# Side-chain replacements in a nanobody against a Rhizobium DUF1311 protein

The site on this Rhizobium DUF1311 domain-containing protein is a largely helical surface that mixes nonpolar side chains with serines and charged groups. A binder must cover such a surface without leaving buried polar atoms short of partners.

Target: MRIVILALGIAATISSEAPTAEPDHWQKMYLSCLSADVIVNAHRSCIPPSDLFVAAESECKGSLRLADQEIEMRHALDGAKRLARTEAWRSEVEEYRKRVIAMAVEVQINKRHCP

Starting nanobody: QVQLVESGGGLVQAGGSLRLSCAASGLTSSLFAMAWFRRAPGKEREFVAAIDVLFGITYYADSVKGRFTISRDHAKNTVSLQMNSLRPEDTAVYYCAAKRLTRNYPMGSERDYDYWGQGTRVTVSA

Here is the predicted structure of the unmutated complex.
Amino acid sequence: MRIVILALGIAATISSEAPTAEPDHWQKMYLSCLSADVIVNAHRSCIPPSDLFVAAESECKGSLRLADQEIEMRHALDGAKRLARTEAWRSEVEEYRKRVIAMAVEVQINKRHCP
Amino acid sequence: QVQLVESGGGLVQAGGSLRLSCAASGLTSSLFAMAWFRRAPGKEREFVAAIDVLFGITYYADSVKGRFTISRDHAKNTVSLQMNSLRPEDTAVYYCAAKRLTRNYPMGSERDYDYWGQGTRVTVSA
């Protein structure tokens, strides 16, 4: 069951369109959760960074749920904008994934000396 | 062991600007984020802004969004808070804080920050 059904009550507390193109609070929190989890574990093991990222996705799913709700509520009355933002968000996460994996590889090669 | 030293506080008139700096020293390679908190007289300490030091993702309290900008300067061990369009309500002691690279990811809760500076006073007169 979606929390979006409560949009009228929740919309009164989460008002107005954001003027910036930057990710919103929970979207940003999800990205930070992913990078922190991956890089902490890259310092601790030689597990491949792509596998570390899969584990981080599981660890950070709470933040992802809140980020998804954030997009749904911001565009509750405009399905076309909601779809466009969701697609852009998923693209942003994929580009972020590539950057996080690259940093994890650097950590494992340079600082952990993984074979 | 990380030490944080704030600077840049002072007295300014409403509508004015100040730039705070926080210099980190010691084992700074272990840090995940740096942040600014503030405490107004008679109030609890509240979140102002944070920056993730890995990828530079920034976070702001609603009350300062659009007026304050957190940034890392080129030294990487220094975080700045540019405060514009200051209001009397911004009067507080401003604290720099830092958190270690751990699985505790929330940015806005003071209990999650491991290292704290002694604070710098900002007074905004009407």

All structures and binding effects are computed rather than measured, and may be mistaken. Numbering runs sequentially along each chain and follows no antibody scheme. Each step modifies the reference, the best nanobody so far, and is compared with it.

## L101→A

Computed against the reference, L101→A is negative for binding. This CDR3 leucine rests on target A36 and V40. Alanine probably cannot reach that nonpolar patch, although the variant's placement is uncertain. Leucine stays.

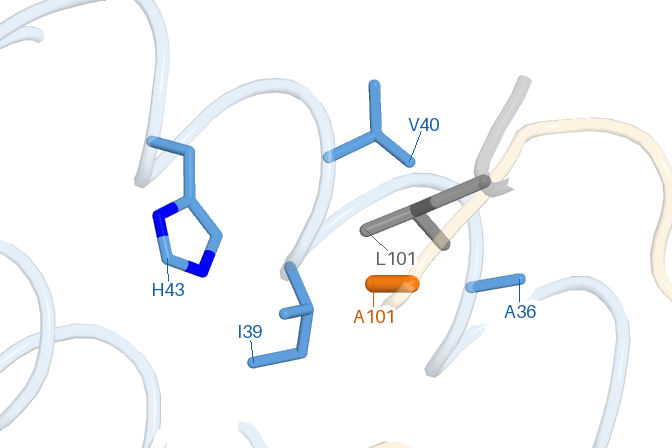
L101→A near target A36, I39, V40 and H43, with the old side chain gray, the new one orange and target residues blue. Only one of the repeated predictions is pictured each time, with dashes for its possible hydrogen bonds; the text counts only contacts that most of the models share.

## D52→M

If D52→M goes ahead, the reference is expected to remain the better binder. In CDR2, D52 hydrogen-bonds to target S32. The variant has no reliable pose, but methionine's uncharged thioether is plausibly a poor partner for that hydroxyl.

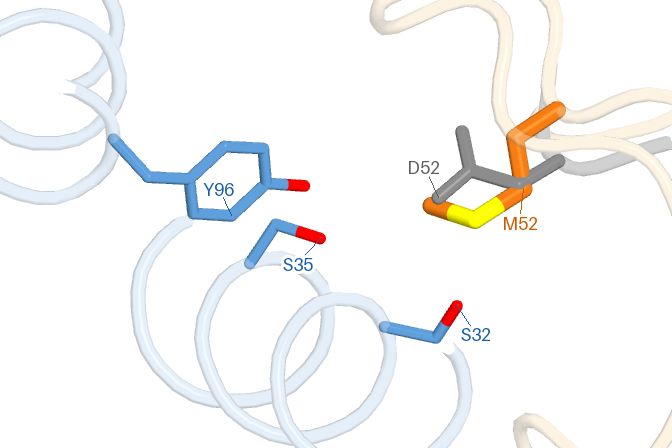
D52→M near target S32, S35 and Y96.

## L54→E

Introduced into this binder, L54→E is a large setback for predicted binding. The CDR2 leucine lies against target S35 and I39. Glutamate's contacts are unresolved, but burying a charge beside isoleucine would probably be costly.

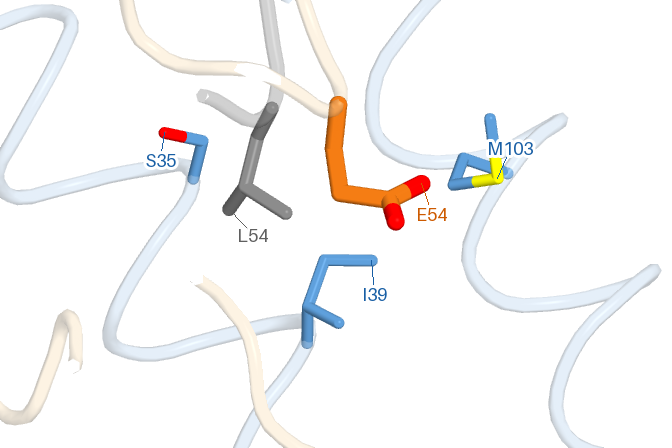
L54→E beside target S35, I39 and M103.

## D52→T

According to the prediction, the D52→T variant binds far worse than the reference. Threonine could in principle preserve the hydrogen bond to target S32, yet no dependable arrangement emerges. Its short, branched, neutral side chain may be unable to imitate a carboxylate.

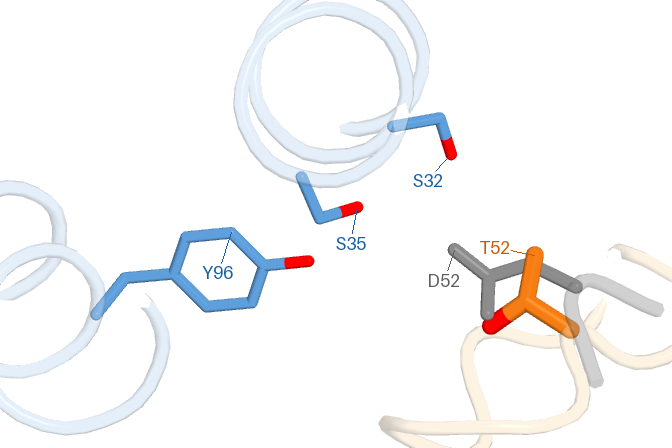
D52→T with target S32, S35 and Y96.

## I57→V

In the computed comparison, I57→V is strongly negative for binding. This CDR2 isoleucine nestles among target K28, L31 and Y96. Valine is only one carbon smaller, which suggests a need for close filling, although its own contacts are uncertain.

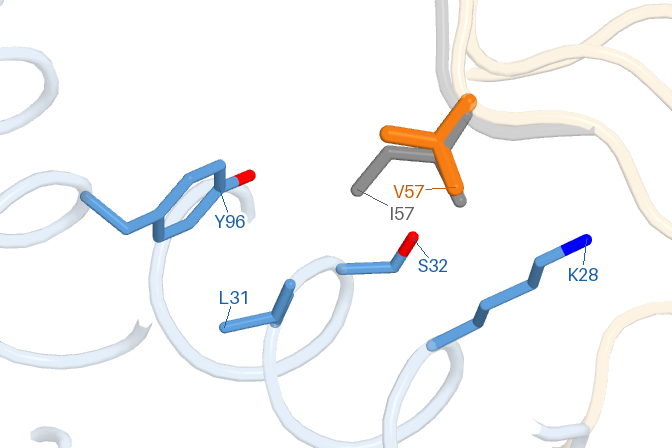
I57→V, laid onto the earlier design's pose, with target K28, L31, S32 and Y96.

## M107→W

With M107→W, the reference is predicted to stay the better binder. The CDR3 methionine only grazes target M29 and S32, and tryptophan finds no consistent contact. Binder F32 and D52 also lose target S32, while binder L54 loses target S35, so the bulky ring may disturb how the nanobody sits.

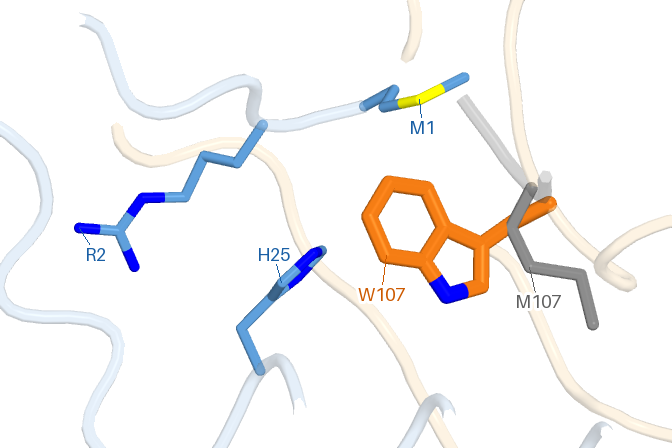
M107→W, with the old binder laid onto the new pose and target M1, R2 and H25 drawn.

## L101→F

L101→F is a major setback for modelled binding. Leucine's fit against target A36 and V40 gives way to an ill-defined complex. Phenylalanine is also hydrophobic, so its size or flat shape is the likelier problem.

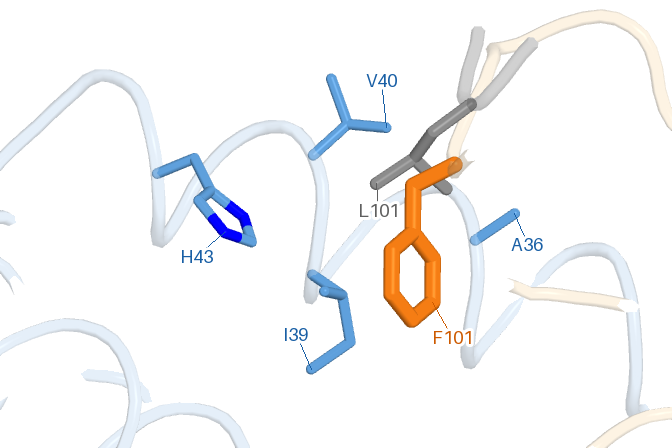
L101→F near target A36, I39, V40 and H43.

## F55→Q

The F55→Q variant is predicted to bind much worse than the reference. The CDR2 ring lies against target S35, Y96, R99, V100 and M103, spanning neighbouring helices. Glutamine cannot be placed reliably, and a flexible polar amide presumably covers this surface poorly.

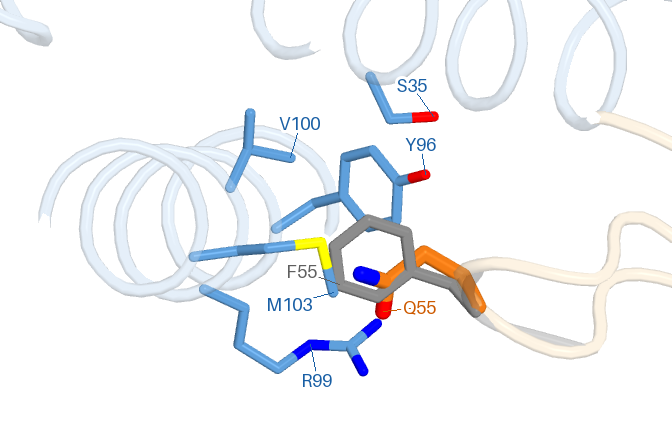
F55→Q, laid onto the earlier design's pose, with target S35, Y96, R99, V100 and M103.

## L101→V

Computed against the reference, L101→V is strongly negative for binding. Valine branches nearer the backbone than leucine and may meet target A36 and V40 awkwardly. With no trustworthy pose, contacts cannot explain why it fares worse than alanine.

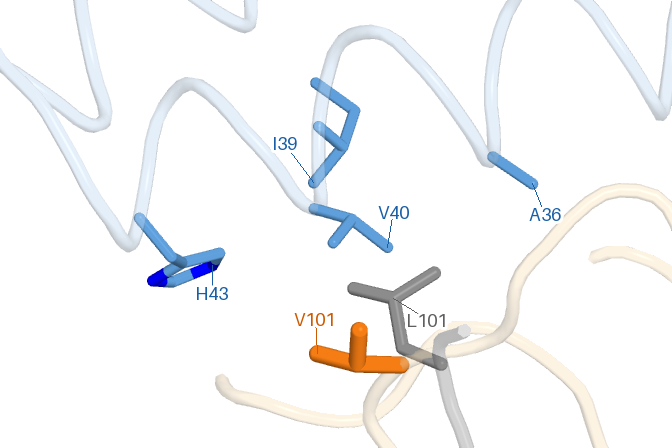
L101→V beside target A36, I39, V40 and H43.

## F32→D

If F32→D is made, the reference is expected to be much the better binder. This CDR1 ring covers target S32 and A36. The variant's geometry is uncertain, but aspartate probably sacrifices that cover and brings a charge beside alanine.

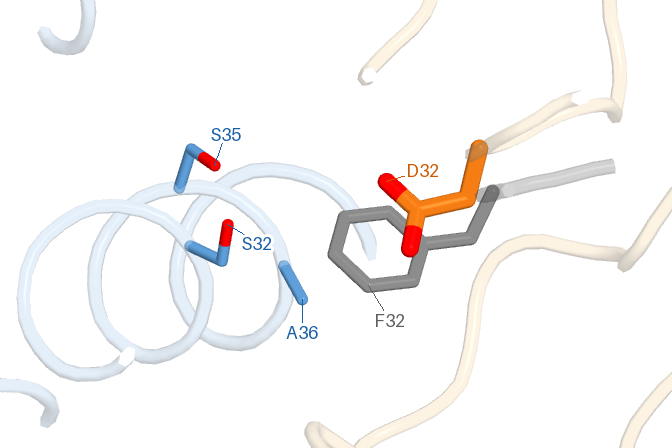
F32→D near target S32, S35 and A36.

## D52→S

In this binder, D52→S is a large setback for predicted binding. Aspartate's hydrogen bond to target S32 has no clear successor, as the variant's position is unresolved. Serine is unbranched, so its similarity to the threonine result points to lost charge or reach.

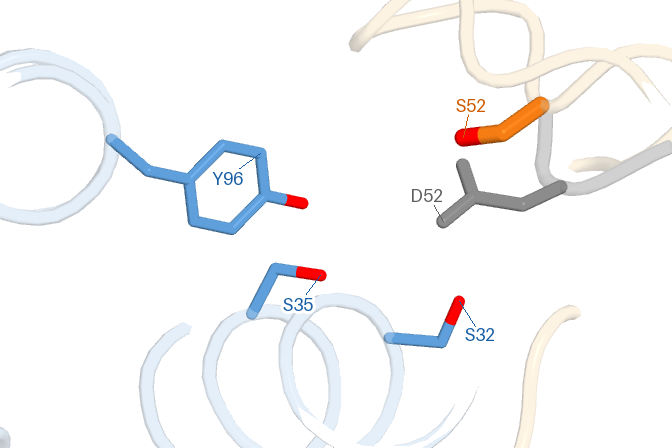
D52→S beside target S32, S35 and Y96.

## F55→L

The prediction has the F55→L variant binding far worse than the reference. Leucine remains nonpolar but yields no well-defined complex. Together with glutamine, it suggests that the surface around target Y96, V100 and M103 needs a broad ring.

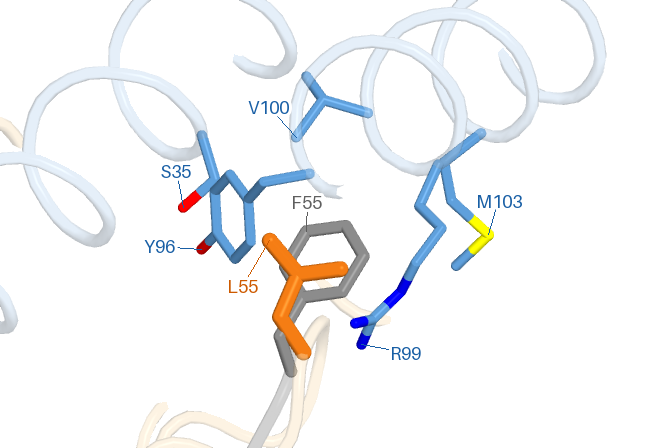
F55→L among target S35, Y96, R99, V100 and M103.

## P106→F

In the computed comparison, P106→F is positive for binding. The CDR3 proline merely brushes target M29, whereas phenylalanine settles against both W26 and M29. Aromatic rings pair well with indole and thioether groups, which may explain the gain. Elsewhere, binder R103 gains a hydrogen bond to target N41, and binder L54 leaves target S35. This variant becomes the reference.

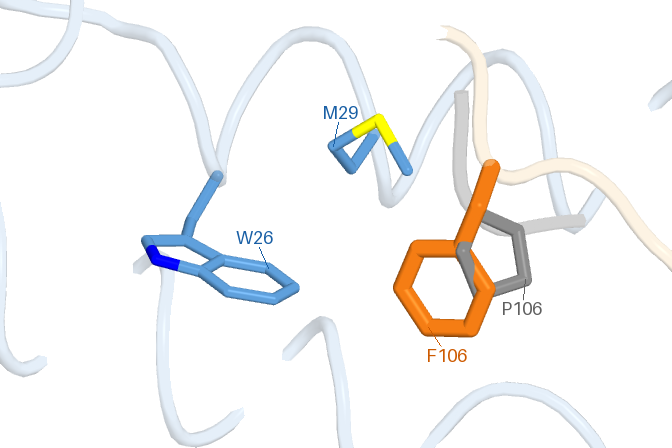
P106→F beside target W26 and M29.

## Y105→P

If Y105→P goes ahead, the reference is predicted to be outperformed. The CDR3 tyrosine now contacts target M29, S32 and C33 and hydrogen-bonds to target S63. Proline keeps the packing without that bond, and may stiffen the loop in a useful shape. Binder R103 also exchanges its bond to target N41 for contact with target V40. The replacement is carried forward.

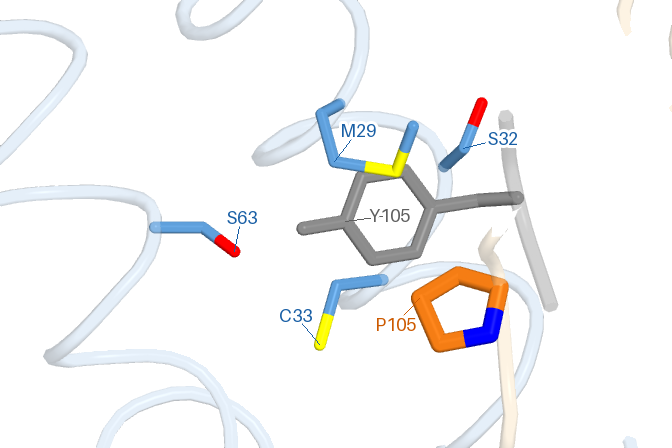
Y105→P with target M29, S32, C33 and S63.

## I57→V with P105 and F106 present

Introduced into the updated reference, I57→V is again a large setback for predicted binding. Isoleucine still meets target K28, L31 and Y96, and valine again leaves the pose uncertain. The altered CDR3 apparently cannot compensate, so isoleucine stays.

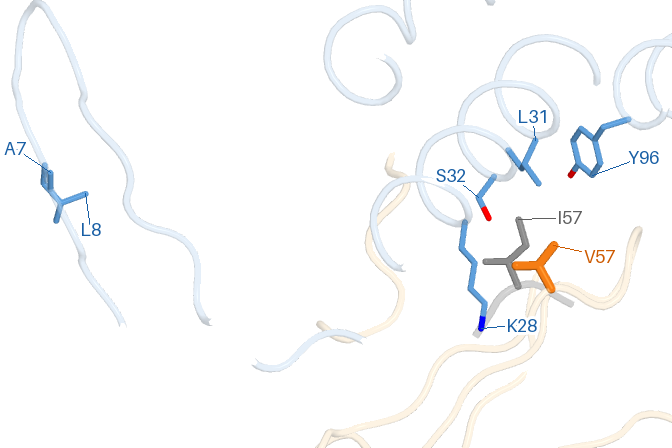
I57→V with target A7, L8, K28, L31, S32 and Y96.

## L54→Y and T102→S

According to the prediction, the variant with L54→Y and T102→S binds worse than the reference. Tyrosine keeps leucine's current partners, target I39 and M103, while serine in CDR3 skims target A36 and V40 as threonine does. However, binder F32 loses its packing against target S32, and binder Y59 against target M29. The interface may shift, but neither replacement can be blamed alone, and neither is kept.

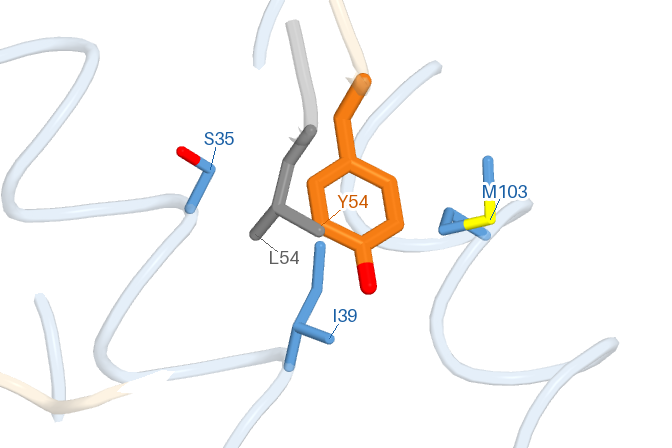
L54→Y near target S35, I39 and M103.

## L101→Q

Computed against the reference, L101→Q is strongly negative for binding. Leucine now lies on target I39 and V40. Glutamine's placement is unreliable, but those hydrocarbon side chains offer an amide no hydrogen bonds, a likely penalty.

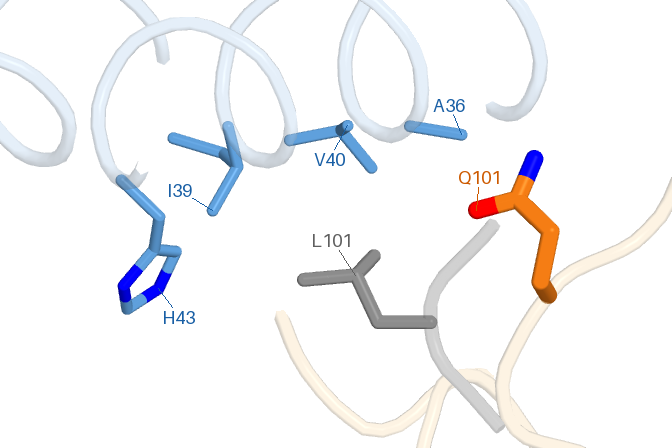
L101→Q, laid onto the earlier design's pose, with target A36, I39, V40 and H43.

## S29→D and D52→E

With S29→D and D52→E together, the reference is expected to be outperformed as a binder. Position 29 in CDR1 makes no lasting target contact before or after. Glutamate gives up aspartate's hydrogen bond to target S32 and only lightly meets target S32, S35 and Y96. These contacts do not explain the gain, and neither replacement is tested alone. Both are kept.

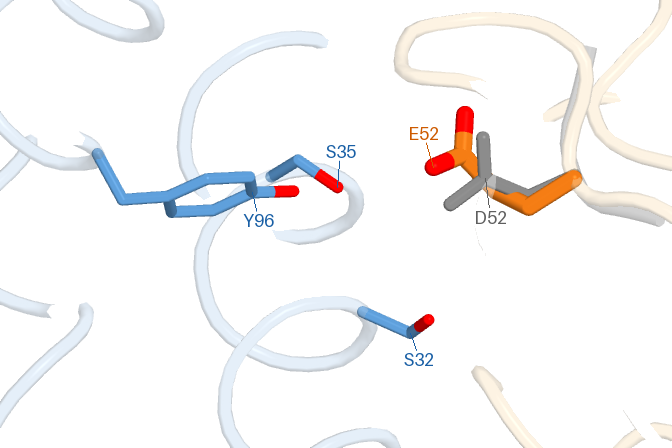
D52→E near target S32, S35 and Y96.

## The resulting design

The best design carries S29→D, D52→E, Y105→P and P106→F. It is predicted to bind far better than the starting nanobody, with a confidently modelled interface.

Final nanobody: QVQLVESGGGLVQAGGSLRLSCAASGLTDSLFAMAWFRRAPGKEREFVAAIEVLFGITYYADSVKGRFTISRDHAKNTVSLQMNSLRPEDTAVYYCAAKRLTRNPFMGSERDYDYWGQGTRVTVSA

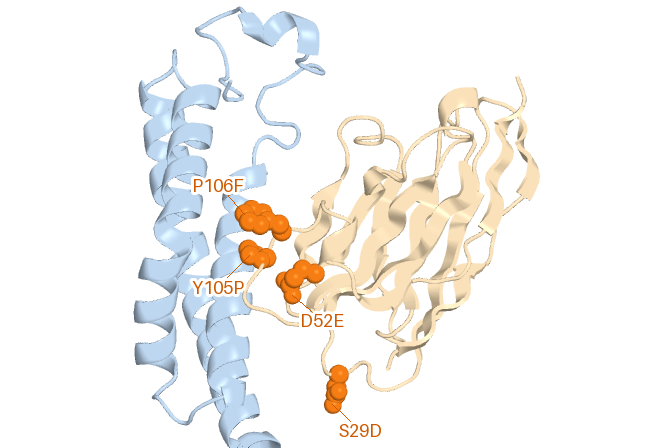
The whole final complex, with the target pale blue, the binder pale orange and side chains that differ from the start as orange spheres.

## What this target wants from a binder

The predictions favor closely fitted nonpolar side chains. On the binder, these are aromatic F55 against target Y96, R99, V100 and M103; I57 against target K28, L31 and Y96; leucines at 54 and 101 around target I39; and F32 over target S32 and A36. In CDR3, they favor proline at 105 and a ring at 106 that reaches target W26 and M29.

Among polar positions, binder residue 52 appears to prefer a carboxylate, even without a direct bond to target S32. In the final model, binder T58 and Y59 hydrogen-bond to target K28, and Y59 also to target S32. Binder R103 forms salt bridges with target D37 and E59, despite lying near the like-charged target R44. Positions 58, 59 and 103 remain untested.

The predictions disfavor acidic residues at binder 32 and 54, the neutral residues tried at 52, and tryptophan at 107. Even conservative replacements, such as leucine at 55 or valine at 57 or 101, carry large predicted penalties, so side-chain shape appears to matter alongside hydrophobicity.